The target was a DUF4864 domain-containing protein from Nitrobacteraceae.

Target sequence: MIPCWPRFRSIVTAAGLLLISAMRPASALDMPSPFVQEVLIKSILVSLNDAVAANNFTVFHAKISKPFRDQFPPDKLKTIFKDLVDKHAVFDAVVAKPIVLDEDAKVDDKGVLRLKGHFDTTPKQVKYQLGFIPSDGAWKLSGISIDIE

Starting nanobody, numbered sequentially along the chain: QVQLQESGGGLVQAGDSLRLSCAASGRTFSRYTMGWFRQAPGKEREFVAGIIAGVDFTHYADFVKGRFTISRDNVKNTVYLQMNSLKPEDTAVYYCAALRGAAFDDGSEVYDYWGQGTQVTVSS

Backbone model:
């Protein structure tokens, strides 16, 4: 390496710093720790379990990120999860079971935190896929798939 | 498991209509959330339309709302995509996808089962 760049021109620390600063996501949330991931997963599933048990999705709706909240008001969520309601699904036993990851946690190309795994609950396994985006200063639900079988 | 087979693709002119069909194997078809995705050459696969397991709730990507309609026939184990007012930018391979359970997620990675795809080509 030639020592011809002790001046700031070749380093261009101002330009480099400006480019880095301009590309830095404003208020982006860090990848959550495994502990925080567990909280996100279990709290969403318990909230859905309670919504199903009560056939009332108002509290669960509040956990949905702002871009999707208007698209999926509580009455639409009631329709979406009607099969679980009709079957009287109960899956809050997940709180007493360890998470079994089916994939490592990741943030995809669209900035969505993807959490995919299952719980070896009995008599039925609970499989989940969750998407979260930063919303209102927190990770908020942007998508959910649940299969109890 | 479920197996999916798309049909109904072809070459059409701008402004034409096409109806895509997706035949699914299995007696538990109504337990699957079904989606249509598309992929143009050199682009990422993108969500088109979805219909939620167990109910007739449908949702659409913004770019196709109003022109396309998803529907399902649980007797025939078939999901449809009626595509009206087709544009050259609708040219893509269209994929049927299935996910067991209830979901409102439109991400392709949450769908476990995929068809082989059917080509739709819209000429100007």
């Amino acid at each position: 390496m030639i020592p011809c760049w002790p001046r700031f021109r070749s380093i261009v620390t101002a330009a480099g710093l400006l480019l880095i600063s301009a590309m830095r996501p404003a208020s982006a949330l860090d990848m959550p720790s495994p502990f925080v991931q567990e909280v996100l997963i279990k709290s969403i599933l318990v909230s859905l379990n309670d919504a199903v048990a009560a056939n009332n999705f108002t509290v669960f709706h509040a956990k949905i990120s702002k871009p999707f909240r208007d698209q999926f008001p509580p009455d639409k969520l009631k329709t979406i999860f009607k099969d679980l309601v009709d079957k009287h699904a109960v899956f809050d036993a997940v709180v007493a079971k360890p998470i079994v990851l089916d994939e490592d946690a990741k943030v995809d190309d669209k900035g969505v935190l993807r959490l995919k795994g299952h719980f070896d609950t009995t008599p039925k396994q609970v499989k989940y896929q969750l998407g979260f985006i930063p919303s209102d200063g927190a990770w908020k639900l942007s998508g959910i798939s649940i299969d109890i079988e | 498991q479920v197996q999916l087979q798309e049909s109904g693709g072809g070459l059409v002119q701008a402004g034409d209509s096409l109806r895509l069909s997706c035949a699914a194997s299995g007696r538990t078809f109504s337990r699957y959330t079904m989606g249509w995705f598309r992929q143009a050459p050199g682009k990422e696969r993108e969500f088109v339309a979805g219909i939620i397991a167990g109910v007739d709730f449908t949702h659409y990507a913004d770019f196709v709302k109003g022109r396309f309609t998803i529907s399902r026939d649980n007797v025939k184990n078939t999901v449809y995509l009626q595509m009206n007012s087709l544009k050259p930018e609708d040219t893509a391979v269209y994929y049927c996808a299935a996910l067991r359970g209830a979901a409102f997620d439109d991400g392709s990675e949450v769908y476990d089962y995929w068809g082989q795809g059917t080509q739709v080509t819209v000429s100007s």

All structures and binding outcomes described here came from computation, and none was measured.

## Design 1: E109Y

The E109Y variant's predicted affinity stayed about level with that of the starting nanobody, which remained the template for further mutations. In the binder's CDR3, E109 had rested against target R114, near the like-charged target D108. Tyrosine removed that repulsion, lay against target V112, R114 and G131, and hydrogen-bonded to target S142. The added contacts brought no evident advantage.

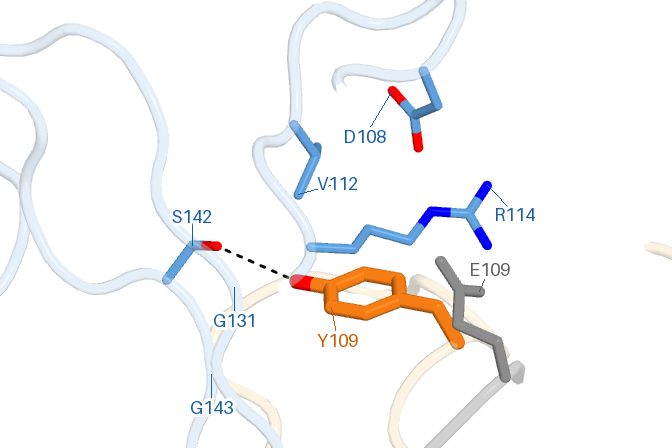
E109Y, with the old side chain in gray, the new one in orange and target residues including D108, V112, R114 and S142 in blue. The close-ups each come from a single predicted structure, whose polar contacts are dashed; a bond that most other predictions lack is treated as absent in the text.

## Design 2: L99N

Once L99N was in the sequence, predicted affinity was lower, and the mutation was dropped. The CDR3 leucine had leaned on S145 in a target strand. Asparagine hydrogen-bonded to target Q129 and S145 instead, while binder V110 lost its packing against Q129. A polar group must shed water to make such bonds, so they may not have repaid the lost nonpolar contact.

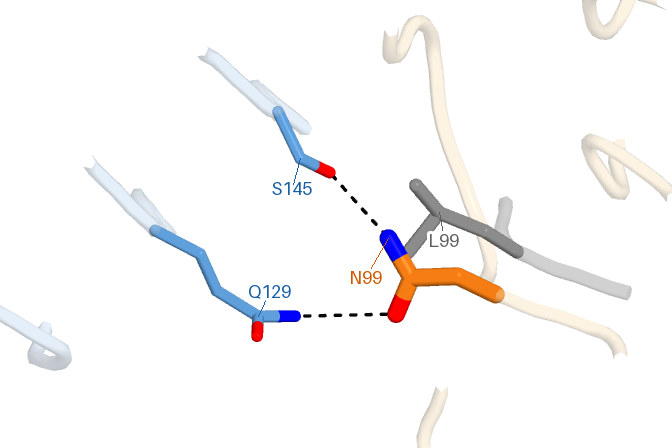
L99N beside target Q129 and S145.

## Design 3: E109Y and D112Y

After E109Y and D112Y, the binder was predicted to hold the target more loosely than the template did, and neither was kept. In CDR3, Y109 touched target R114, G131 and G143, while Y112 exchanged the aspartate's salt bridge to target K127 for packing against target K116 and Q129. The pose shifted, separating binder F57 from target K76 and I80, and binder A102 from target F81. Since E109Y alone had been neutral, D112Y or its pairing with Y109 was the likely cause.

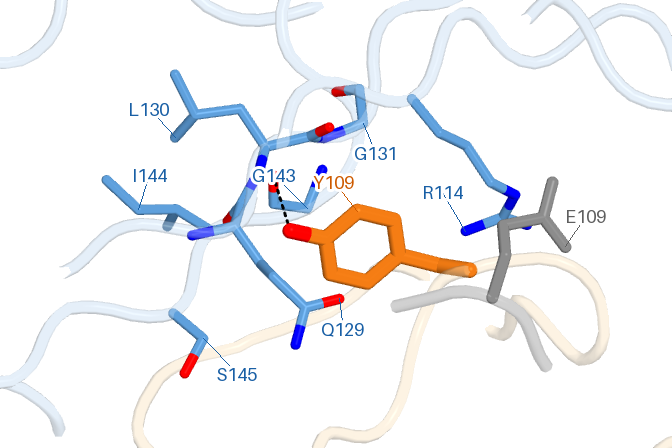
E109Y near target R114, G131 and G143, with the old binder laid onto the new pose.

## Design 4: G101D and D112E

The predicted effect of G101D with D112E was to weaken binding greatly, so the template stood. In CDR3, G101 had grazed target I146 and D112 had paired with target K127. The mutant could not be placed reliably, leaving no new contacts to interpret. Replacing glycine can crowd or strain a loop, but neither mutation was tested alone.

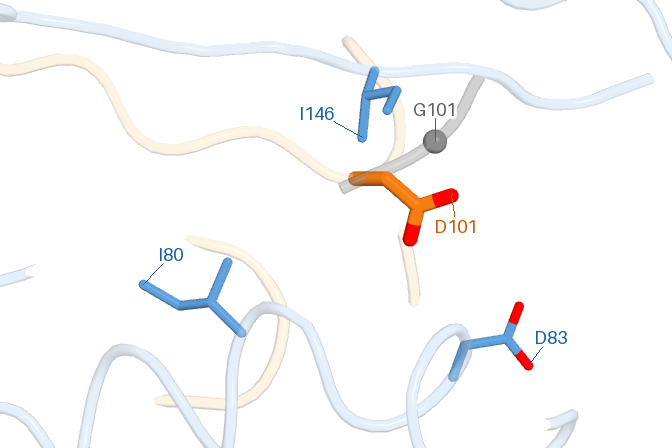
G101D with target I80, D83 and I146.

## Design 5: R31N

With R31N, modelled binding weakened, and arginine was retained. This CDR1 residue had sat near another positive charge, target K87, whereas asparagine only brushed target D83. Removing a repulsion would ordinarily help, so the contacts did not explain the result.

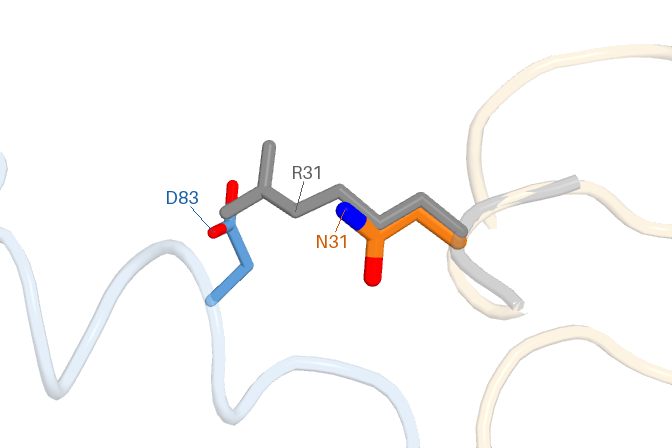
R31N near target D83, with the old binder superimposed on the new pose.

## Design 6: L99P

The L99P variant's predicted affinity sank far below the template's, and it was discarded. Binder L99 had contacted target S145, but the proline variant had no dependable pose. Proline restricts the backbone and lacks an amide hydrogen, so it may have distorted CDR3 as well as removing the leucine's packing.

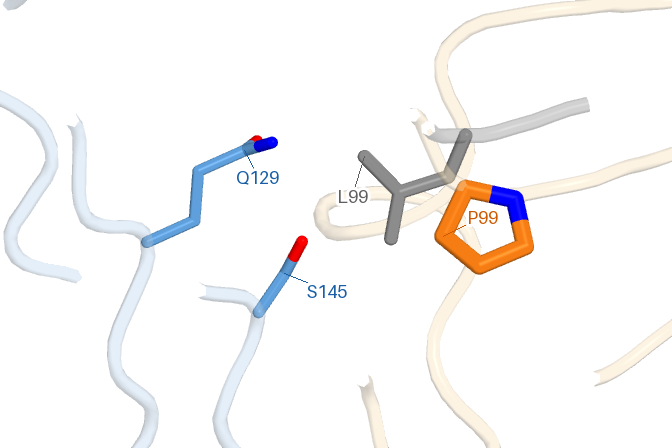
L99P with target Q129 and S145.

## Design 7: G54K

Once G54K was in place, computed affinity was higher, and this design became the template. The CDR2 glycine had made no lasting contact. Lysine reached D83 on a target helix, lying against it and forming a salt bridge. That pairing apparently outweighed both the nearby positive charge of target K87 and the loss of packing between binder E109 and target R114.

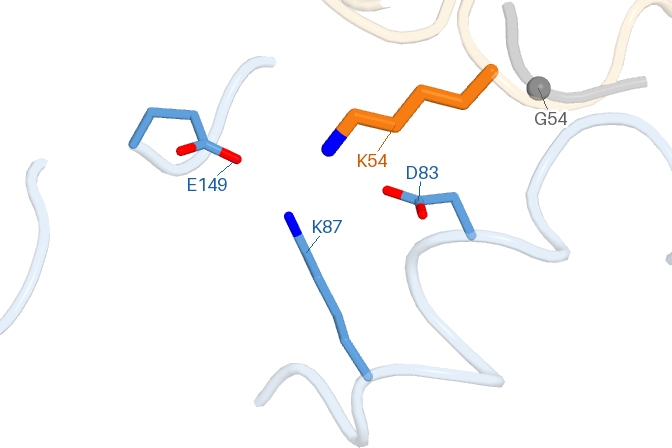
G54K with target D83, K87 and E149.

## Design 8: V55Q

After V55Q, the binder was expected to grip less tightly than the template, so valine stayed. At this CDR2 position, both side chains only skimmed target T79, I80, K82 and D83. The contacts offered no reason for the decline.

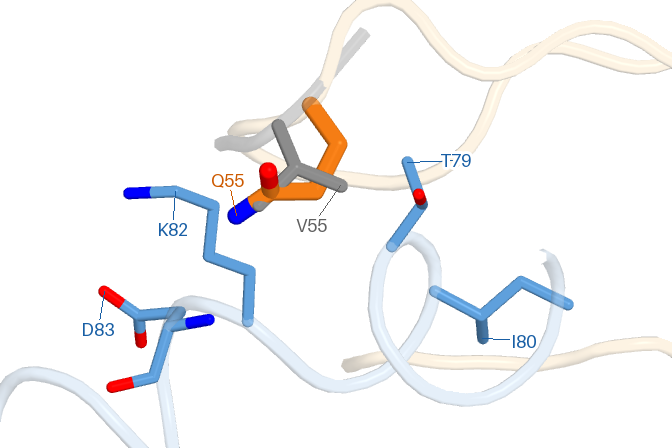
V55Q alongside target T79, I80, K82 and D83.

## Design 9: F57W

What F57W did to predicted binding was weaken it sharply, and it was not carried forward. In CDR2, F57 had nestled against target F72, K76, T79 and I80. Tryptophan kept K76 and T79 but lost the hydrophobic F72 and I80, although binder V55 gained contact with T79. The larger ring probably could not settle onto the nonpolar patch that phenylalanine had covered.

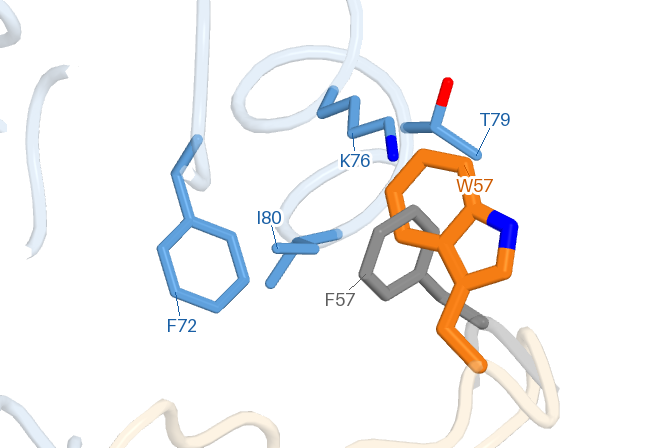
F57W among target F72, K76, T79 and I80.

## Design 10: R100N

With R100N, predicted binding declined, leaving the template unchanged. The CDR3 arginine had lain along target D147 and E149 and formed a salt bridge with D147. Asparagine managed a hydrogen bond to D147 instead. A short, neutral side chain seemed a poorer match for this acidic patch than a long, positive one.

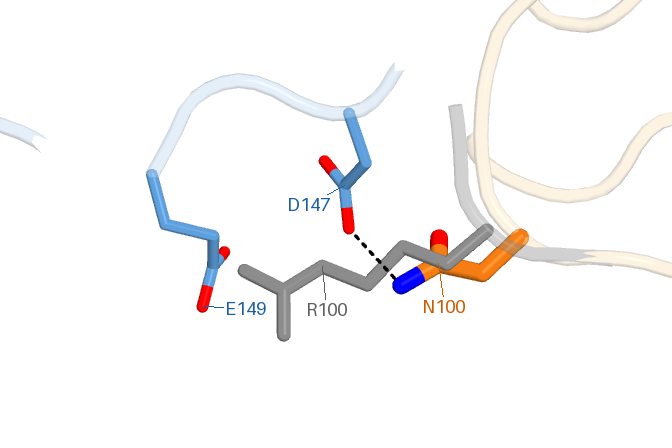
R100N beside target D147 and E149.

## Design 11: D105Y

The D105Y variant's computed affinity fell far below the template's, so aspartate was kept. In CDR3, D105 had formed a salt bridge with target R114 and touched target G143. Tyrosine still contacted both and hydrogen-bonded to R114, but carried no charge. The size of the loss suggested that the ion pair mattered more than simply touching the arginine.

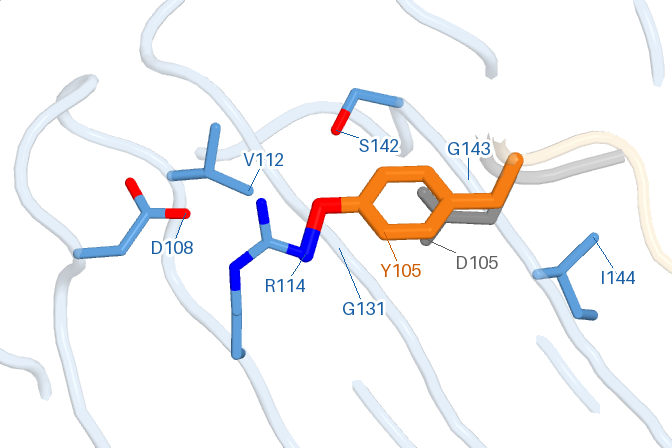
D105Y with target R114, G143 and their neighbors.

## Design 12: A102S and A103S

Once A102S and A103S were in the sequence, predicted affinity rose, and both entered the template. In CDR3, S102 preserved the alanine's contact with target F81 and its backbone-to-backbone hydrogen bond with target I146. Binder S103 stayed against target S145 and added hydrogen bonds to that residue and to the backbone of target I144. Serine supplies a hydroxyl with little extra bulk, which plausibly suited this close approach to a strand, though the paired change did not separate the contributions.

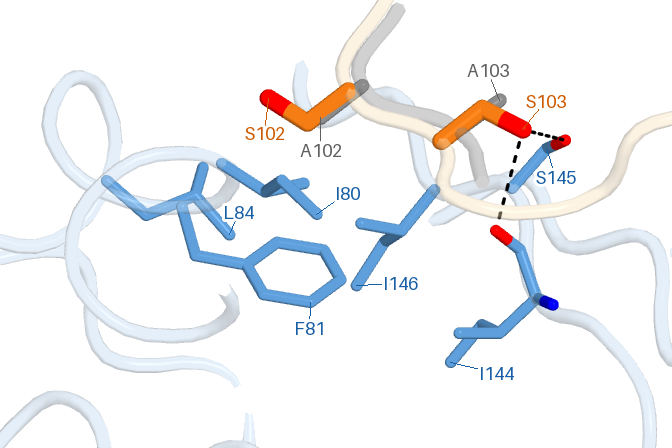
A102S and A103S with target residues including F81, I144, S145 and I146.

## Design 13: H59R and S103A

After H59R and S103A, the modelled hold on the target was looser than the template's, and neither was adopted. In CDR2, arginine pressed against target F72, which histidine had scarcely reached. Binder A103 still touched target S145 but lacked the serine's hydrogen bonds to it and to target I144. This was consistent with a useful hydroxyl at position 103, although H59R could also have been responsible.

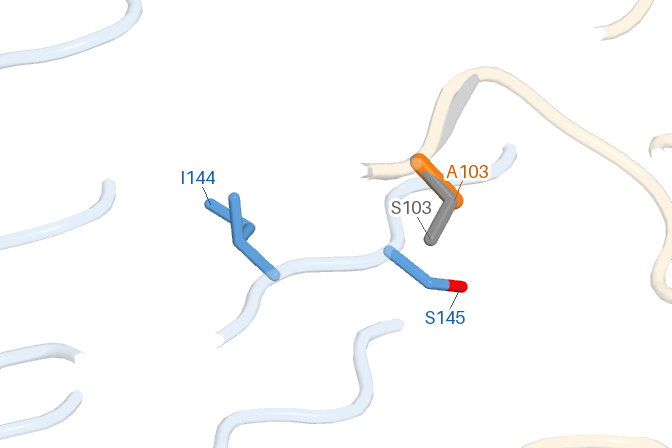
S103A next to target I144 and S145.

## Design 14: E109T

The computed effect of E109T was a large loss of binding, and glutamate remained. In this template, binder E109 formed a salt bridge with target K106 and rested on target R114. Threonine made only glancing contact with target R114 and Q129, and binder S103 lost its hydrogen bonds to target I144 and S145. Because uncharged tyrosine had been tolerated in the starting nanobody, charge alone was an unlikely explanation. The short, branched threonine may have lacked the reach to R114 and unsettled the rest of CDR3.

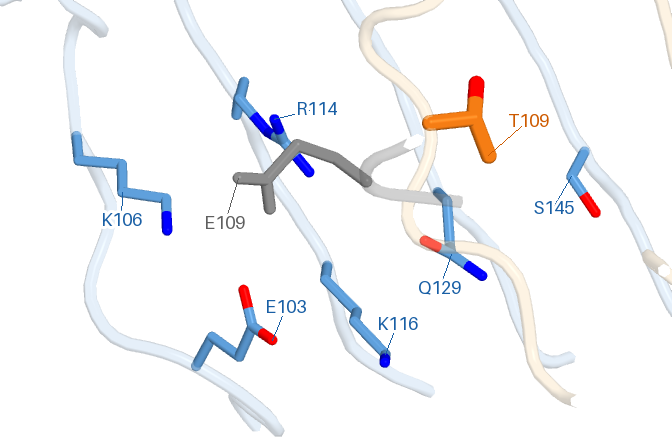
E109T with target residues including K106, R114, Q129 and S145.

## Design 15: F104A

With F104A, predicted binding improved greatly, and this design became the template. The CDR3 phenylalanine had contacted a broad, mostly hydrophobic region comprising target F60, I64, F72, L77, F81, L141, G143 and I144. Alanine sat against target F68, F72 and F81 and kept the backbone-to-backbone hydrogen bond with I144. Elsewhere, binder V55 settled against target K82 and D83, and binder D106 hydrogen-bonded to target Q71, while binder S103 lost its bond to the I144 backbone.

Removing a well-surrounded aromatic ring usually costs affinity. Here the ring may have propped the surfaces apart, so that a methyl group let the binder's loops sit better against the target helices.

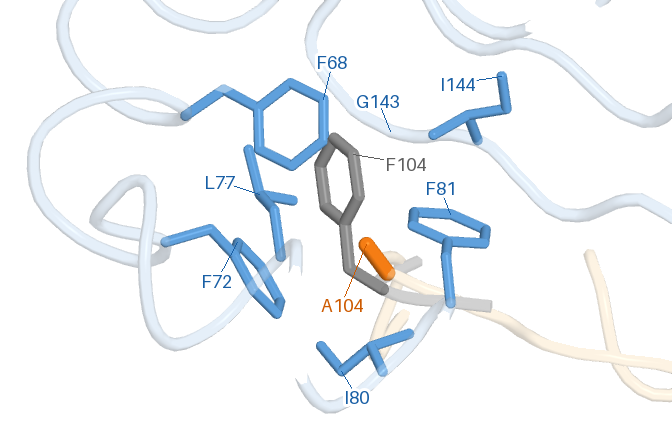
F104A among target residues including F68, F72, F81 and I144.

## Design 16: R31S

The R31S variant's expected affinity was about level with the template's, and the mutation was not taken up. Binder R31 now lay against E149 in a target loop and formed a salt bridge with it, whereas serine made no persistent contact. Target K116 also lost its salt bridge with binder D112 and gained a backbone hydrogen bond with binder E109. The arginine's ion pair appeared dispensable, and the contacts did not reveal why R31N had fared worse on the earlier template.

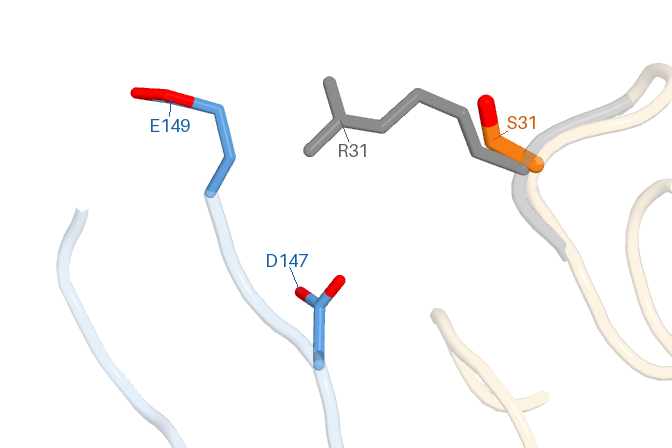
R31S near target D147 and E149.

## What the predictions favored

The best design overall was design 15, which carried G54K, A102S, A103S and F104A. It had a confidently modelled interface and was predicted to bind far better than the starting nanobody.

Its sequence: QVQLQESGGGLVQAGDSLRLSCAASGRTFSRYTMGWFRQAPGKEREFVAGIIAKVDFTHYADFVKGRFTISRDNVKNTVYLQMNSLKPEDTAVYYCAALRGSSADDGSEVYDYWGQGTQVTVSS

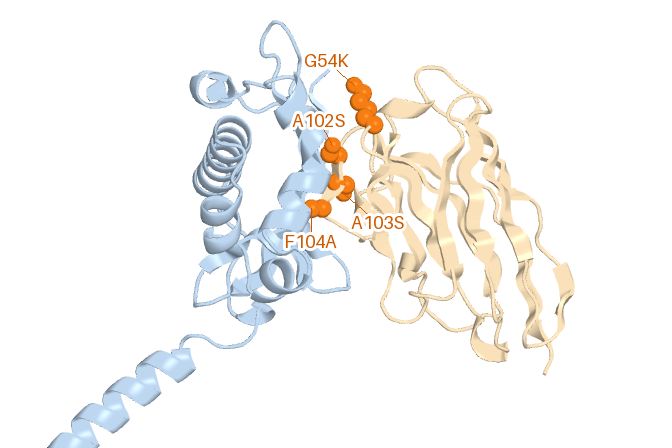
The whole final complex, with the target in pale blue, the binder in pale orange and side chains that differ from the start as orange spheres.

The predictions favored a CDR3 lying closely along the target strand from G143 to D147, with backbone hydrogen bonds from binder positions 102 and 104. Small side chains suited this stretch: serines at 102 and 103, which helped as a pair, and especially alanine at 104, facing target F68, F72 and F81.

Around that core, they favored complementary charges, with binder K54 at target D83, binder R100 at target D147 and binder D105 at target R114. They also preferred the binder's existing nonpolar residues: F57 and V55 against the target's helical surface, and L99 in CDR3. Binder position 109 appeared to need enough length to rest on target R114, while position 31 accepted serine in the best design.

The binder mutations to avoid, by these predictions, were those that added bulk at 57, restored the ring at 104, neutralized 100 or 105, shortened 109 to threonine, or placed polar amides at 31, 55 or 99. Proline at 99 and both double mutations involving 112 were also disfavored. Fit and well-placed charge seemed to count for more than the sheer extent of a side chain's contacts.